Interviewer: What is the target?

Designer: It is a DUF4325 domain-containing protein from Enterobacterales, possibly just one domain of it. The binder is a nanobody.

Interviewer: Here is the target sequence: MSNVNIKLPRGDLASRRLAIPRRYQIEEAINGSNTVFLDLSEVESISESYADELFGVLTVKYGHEAVLQKVKISGAPKSVVKNIAIVIQRRKNEMLKKSVSVGSSFSYLATC

And here is the starting nanobody: QVQLVESGGGSVQAGGSLRLSCAASGSLSNFDEMAWFRQAPGKGREGVAVISSDGNTWDAVKGRFTISQDNAKNTLYLQMNSLKPEDTAMYYCAAEDADSDTLSLDLEKLMDYWGQGTQVTVSS

Computed backbone of the complex, before any changes:
Amino acid sequence: MSNVNIKLPRGDLASRRLAIPRRYQIEEAINGSNTVFLDLSEVESISESYADELFGVLTVKYGHEAVLQKVKISGAPKSVVKNIAIVIQRRKNEMLKKSVSVGSSFSYLATC
Amino acid sequence: QVQLVESGGGSVQAGGSLRLSCAASGSLSNFDEMAWFRQAPGKGREGVAVISSDGNTWDAVKGRFTISQDNAKNTLYLQMNSLKPEDTAMYYCAAEDADSDTLSLDLEKLMDYWGQGTQVTVSS
Repeated sequence: MSNVNIKLPRGDLASRRLAIPRRYQIEEAINGSNTVFLDLSEVESISESYADELFGVLTVKYGHEAVLQKVKISGAPKSVVKNIAIVIQRRKNEMLKKSVSVGSSFSYLATC
Repeated sequence: QVQLVESGGGSVQAGGSLRLSCAASGSLSNFDEMAWFRQAPGKGREGVAVISSDGNTWDAVKGRFTISQDNAKNTLYLQMNSLKPEDTAMYYCAAEDADSDTLSLDLEKLMDYWGQGTQVTVSS
């Protein structure tokens, strides 16, 4: 399939609200069966709330493995990558708990 | 070469506390991040708490667990309070080498070194 390239804004990414349109761009690309390449080369820092809205919500919607497979990042400072990874792990943990309580239901990730 | 050895696991009643320790064979300054992971039977391994070399911390359990380190003793700690039966798991210490250039959104894959684990069992 094709690649979709998205460049994130320069500087400190702090507002959850500002992450929402970027998340919709990524969702549109994933729903079109694309791999998303995010350029974070101008990002200096990312807040927990921005990272959760952009990557955390994706993890809930598509699942941990799908996000890791379909979303690639480049140029990010090491601290930014780590903050994103932590947020993804947090949401994975939440899904594991929900999966146990829901039993054998099929993943809601496949209905897009 | 790097060795991480966990201790402090055991059995405790719900509501109790435990402190886990992870002794490193060398200086903690050799690591960019250290973390605790846990794996309950039949579940995937999950990150529990992370401390970076600049002292920033994160935990997955809404302030019940506190990660800390003692650089003089080359030891990482996990203080676990208000324990619940769902915290029952094998707990692993992990560390990211400061010289690593690996970038991954998978926190587990960022970790270069792992301990053997220590069991925590919380009974109701």

Where do they meet?

Designer: Mainly along a helical stretch of the target from K78 to V100, and on neighboring residues, including the strand at I73 and the loop after it. Numbering is sequential along each chain, with no antibody scheme. All structures and changes in binding come from computation, not experiment.

Interviewer: The starting design is the current lead. What happens with W58->Y + D97->K + D106->S in the nanobody?

Designer: Predicted affinity holds steady, so the lead stays. In CDR2, Y58 lies against the target's I86 and R90, as tryptophan does. In CDR3, S106 keeps the contact with target L68, while K97 gives up only a faint touch on target K78.

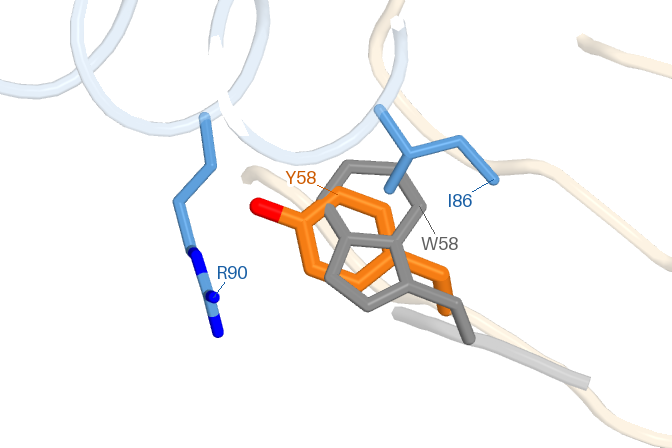
W58->Y beside target I86 and R90, with the old side chain gray, the new one orange and target residues blue. Dashes in these pictures mark polar contacts in a single prediction; the text follows the consensus of the predictions, so the two can differ.

Interviewer: And D97->E alone?

Designer: Predicted affinity is essentially unchanged. Aspartate only grazes the target's K78 and glutamate makes no lasting contact, so this side chain seems to contribute little.

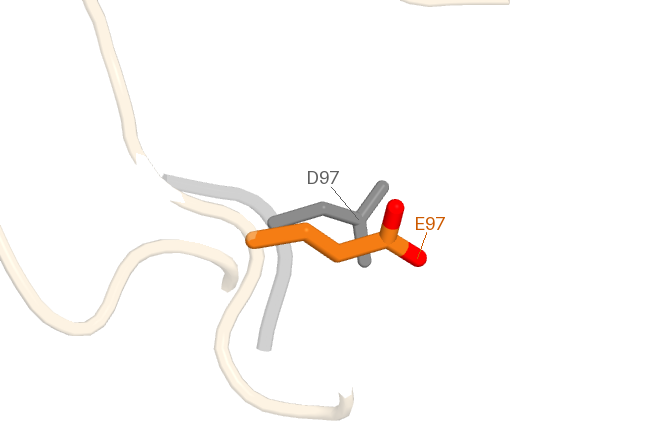
D97->E, with no target residue near enough to draw.

Interviewer: What about L107->E, further along CDR3?

Designer: Predicted affinity decreases. The leucine rests against the target's A85, I86 and Q89, and the variant cannot be placed reliably. A charge is probably costly on that largely nonpolar patch.

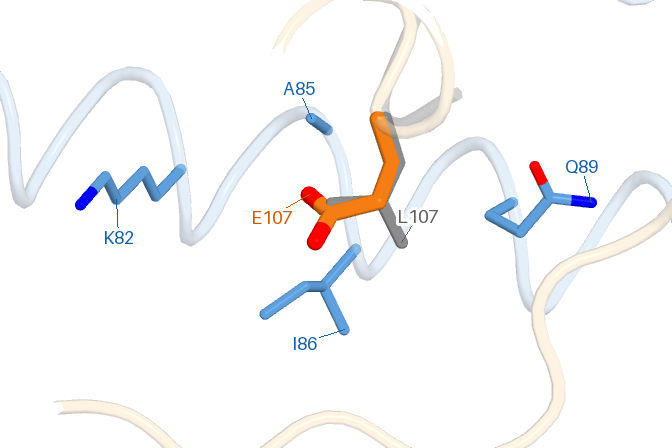
L107->E with target K82, A85, I86 and Q89.

Interviewer: How does L105->Y in the same loop fare?

Designer: It brings a large decrease in predicted affinity. L105 sits among the target's I73, I84 and I88, a hydrophobic pocket. The variant's position is uncertain, but a rigid ring with a polar tip may fit poorly there.

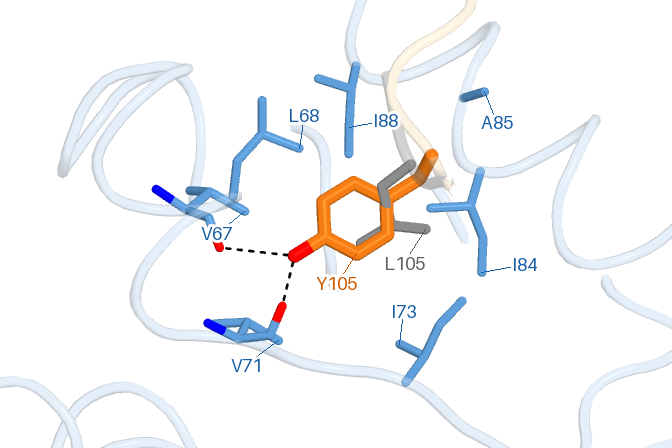
L105->Y among target residues including I73, I84 and I88.

Interviewer: Take D32->S + E96->N + D106->Y.

Designer: Predicted affinity decreases sharply, and no dependable complex emerges. In the current lead, D32 of CDR1 and E96 of CDR3 both form salt bridges with the target's K78 and K82, while D106 touches L68. Losing those bridges could matter, as could the bulky tyrosine, but this round cannot separate them.

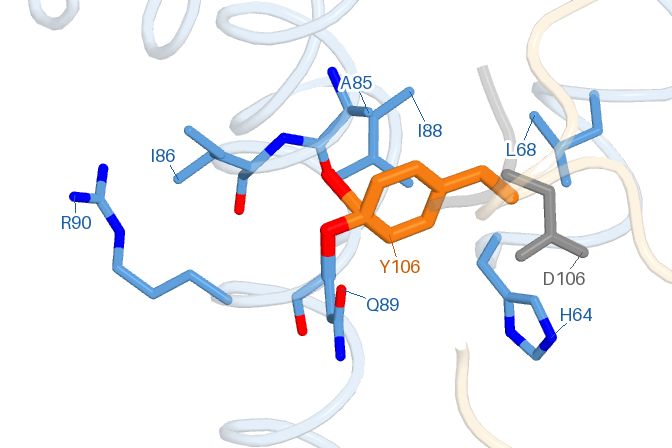
D106->Y with target residues including H64, L68 and Q89.

Interviewer: What does L110->V in CDR3 do?

Designer: It leaves predicted affinity about level. Leucine leans on the target's K82, and the shorter valine makes no consistent contact, which suggests this touch is dispensable.

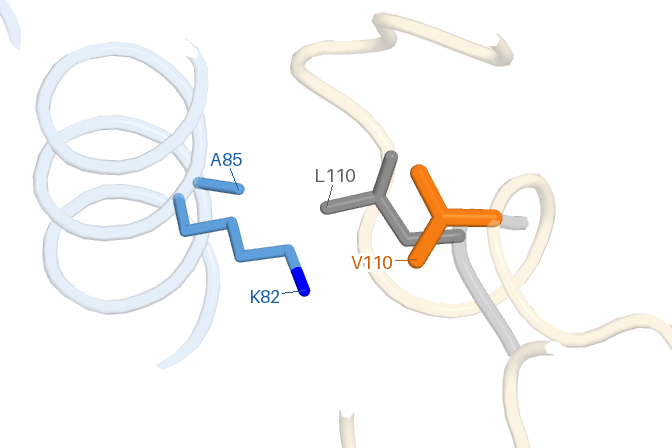
L110->V near target K82 and A85.

Interviewer: And E33->Y + S100->G + L110->V?

Designer: There is no real shift in predicted affinity. Y33 in CDR1 meets the target's K82 as glutamate does, and here V110 reaches it too. G100 in CDR3 keeps the hydrogen bond to target K78, since that bond uses the nanobody's backbone.

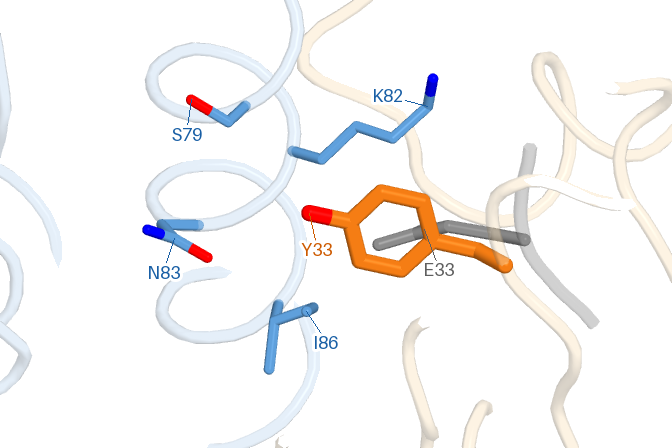
E33->Y with target S79, K82, N83 and I86.

Interviewer: How about F31->L + E33->L + L105->S?

Designer: Predicted affinity decreases steeply, with no trustworthy model of the complex. In the lead, F31 of CDR1 has no regular target contact and E33 lies against K82. I suspect the small, polar S105, which would leave the hydrophobic pocket unfilled, though it is not tested alone.

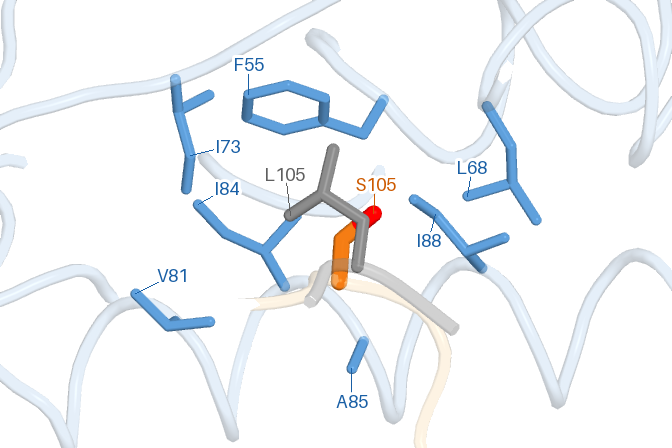
L105->S, laid onto the earlier design's pose, with target residues including I73, I84 and I88.

Interviewer: What comes of D106->R?

Designer: Predicted affinity stays much the same. Arginine keeps the contact with the target's L68 and adds a salt bridge to its E65. Exposed salt bridges often gain little because water competes for the charges, which may apply here. The starting design remains the lead.

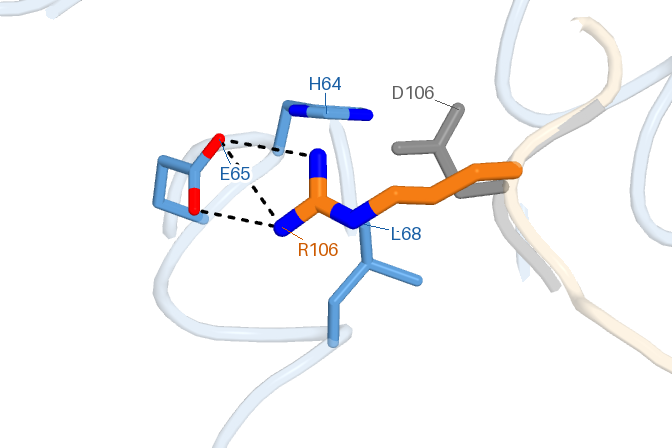
D106->R with target H64, E65 and L68.

Interviewer: What about E96->W?

Designer: Predicted affinity increases, and this becomes the current lead. Glutamate's salt bridges to the target's K78 and K82 give way to a broad ring lying against K78, V81 and K82. Lysine has a long hydrocarbon stem, and covering those stems and the valine may be worth more than pairing charges. The backbones of nanobody D97 and A98 also gain hydrogen bonds to K78.

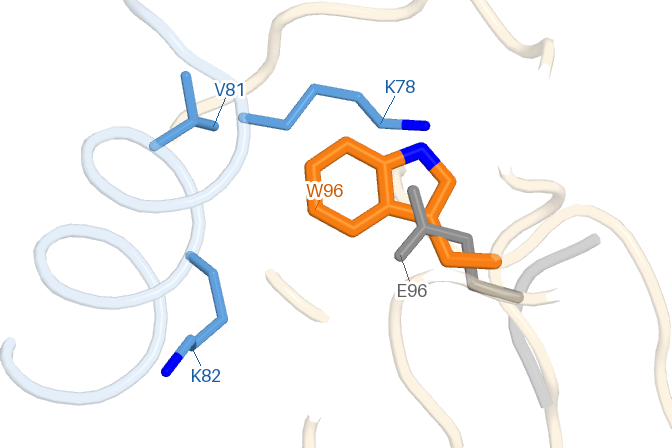
E96->W with target K78, V81 and K82.

Interviewer: With W96 in place, how does S52->Y in CDR2 do?

Designer: Predicted affinity decreases, so it is dropped. Serine just brushes the target's K82, whereas tyrosine reaches I86, and nanobody L103 shifts from target S74 to V81. The ring may disturb the fit, but the contacts give no clear reason.

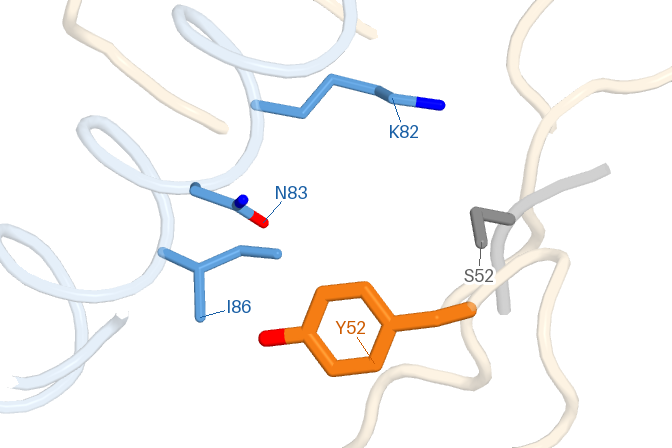
S52->Y with target K82, N83 and I86.

Interviewer: And L103->Q in CDR3?

Designer: The increase in predicted affinity is large, making this the current lead. Leucine touches the target's S74. Glutamine lies along I73, S74, G75 and A76 and hydrogen-bonds to the backbone of G75 and A76. Its amide can satisfy exposed backbone groups as leucine cannot, which probably explains the gain.

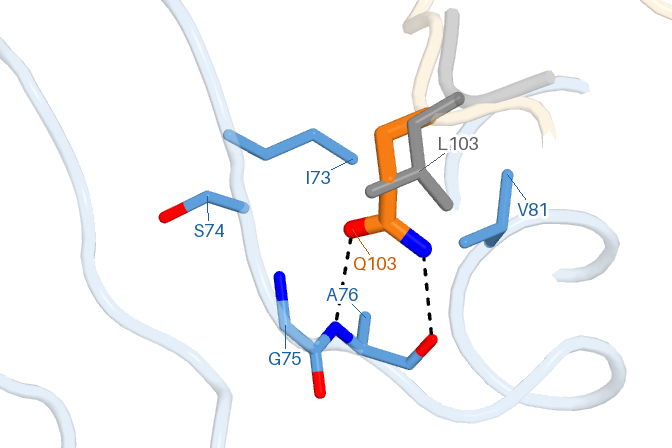
L103->Q with target I73, S74, G75, A76 and V81.

Interviewer: What happens with A98->E + S104->H + L105->G, all in CDR3?

Designer: Predicted affinity decreases greatly, and the binding mode becomes uncertain. In the lead, A98 bonds to the target's K78 through its backbone, S104 skims I73, V81 and A85, and L105 nestles among F55, V71, I73 and I88. Glycine would empty that pocket, a likely cause, although the other changes may contribute.

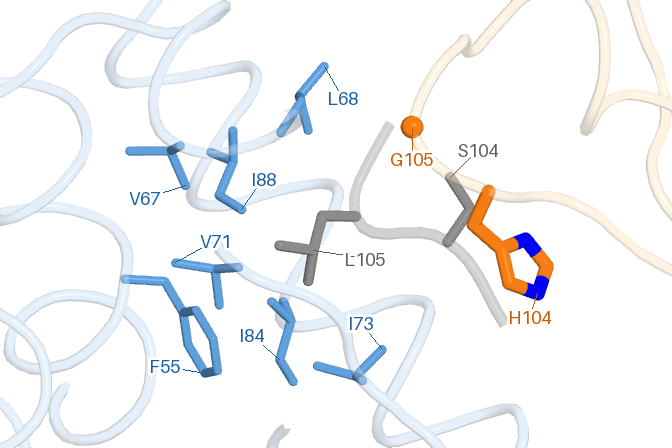
L105->G and S104->H, laid onto the earlier design's pose, with target residues including F55, V71, I73 and I88.

Interviewer: And L105->M?

Designer: Predicted affinity is comparable, so the lead keeps leucine. Methionine retains the contacts with the target's F55, V71, I73 and I88 and also reaches L68 and I84. A flexible, nonpolar chain seems to suit the pocket, with no evident reward for extra reach.

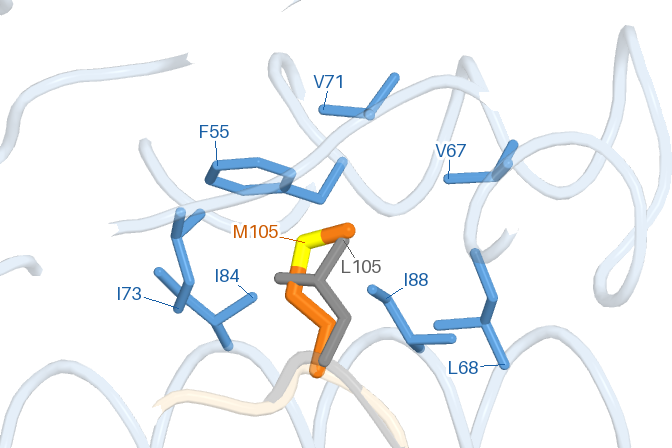
L105->M with target residues including F55, L68, V71, I73, I84 and I88.

Interviewer: How does S100->W turn out?

Designer: Here predicted affinity decreases. The backbone bond to the target's K78 survives, but the ring finds no new partner, and a hydrogen bond from nanobody S52 to target K82 disappears. Exposed bulk may be a burden, though the contacts do not settle it.

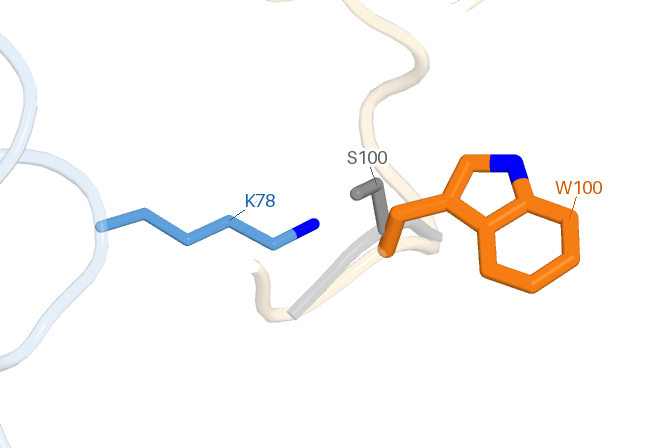
S100->W beside target K78.

Interviewer: What about E33->L + A98->K + S100->D?

Designer: Together they increase predicted affinity and are carried into the current lead. L33 stays against the target's K82 without glutamate's salt bridge, and K98 and D100 keep the backbone bonds to K78. Nanobody S52 trades its hydrogen bond to K82 for a simple touch, so that bond looks inessential. Leucine may suit the lysine stem, and aspartate the nearby positive charge, but no single change can take the credit.

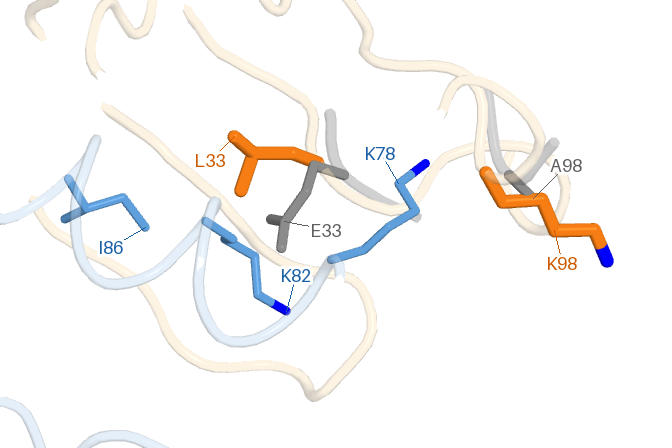
E33->L and A98->K with target K78, K82 and I86.

Interviewer: And W96->Y + D97->N + D99->S?

Designer: Predicted affinity decreases, and the lead stands. Y96 touches and hydrogen-bonds to the target's K78 but loses tryptophan's contacts with V81 and K82. N97 keeps its backbone bond to K78, and S99 loses a marginal touch there. New contacts from nanobody D32, L33 and S53 do not compensate. The smaller ring could be responsible, as could removing negative charge near the lysines.

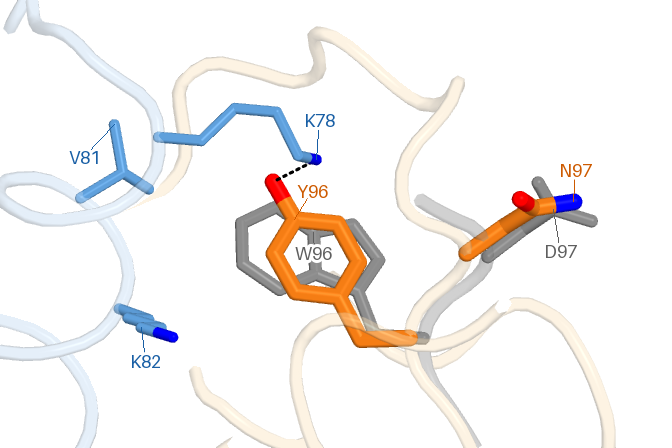
W96->Y and D97->N with target K78, V81 and K82.

Interviewer: Which design comes out best overall?

Designer: The one carrying E33->L + E96->W + A98->K + S100->D + L103->Q. Its predicted affinity is far above the starting design's, and its interface is modelled with confidence.

Its sequence is: QVQLVESGGGSVQAGGSLRLSCAASGSLSNFDLMAWFRQAPGKGREGVAVISSDGNTWDAVKGRFTISQDNAKNTLYLQMNSLKPEDTAMYYCAAWDKDDDTQSLDLEKLMDYWGQGTQVTVSS

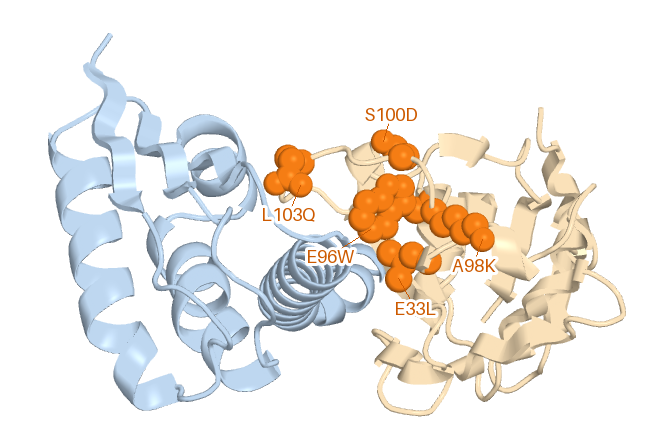
The whole final complex, with the target pale blue, the nanobody pale orange and side chains that differ from the start as orange spheres.

Interviewer: So what does this target want from a binder?

Designer: The predictions favor an interface carried mainly by CDR3. Nanobody position 105 needs a flexible hydrophobic side chain, leucine or methionine, in the pocket formed by target F55, V71, I73 and I88. Glutamine at 103 suits the target backbone at G75 and A76. Tryptophan at 96 covers target K78, V81 and K82, while the nanobody backbone at 97, 98 and 100 bonds to K78. Leucine at 107 suits the surface around target A85, and the best design pairs L33, K98 and D100 with a retained D32 salt bridge to K78. Positions 106 and 110 allow some variation.

The predictions argue against tyrosine at 105 and probably very small residues there, against glutamate at 107, and against large rings at 52 or 100. Overall, they favor close nonpolar fit and hydrogen bonds involving the backbone over simply adding salt bridges.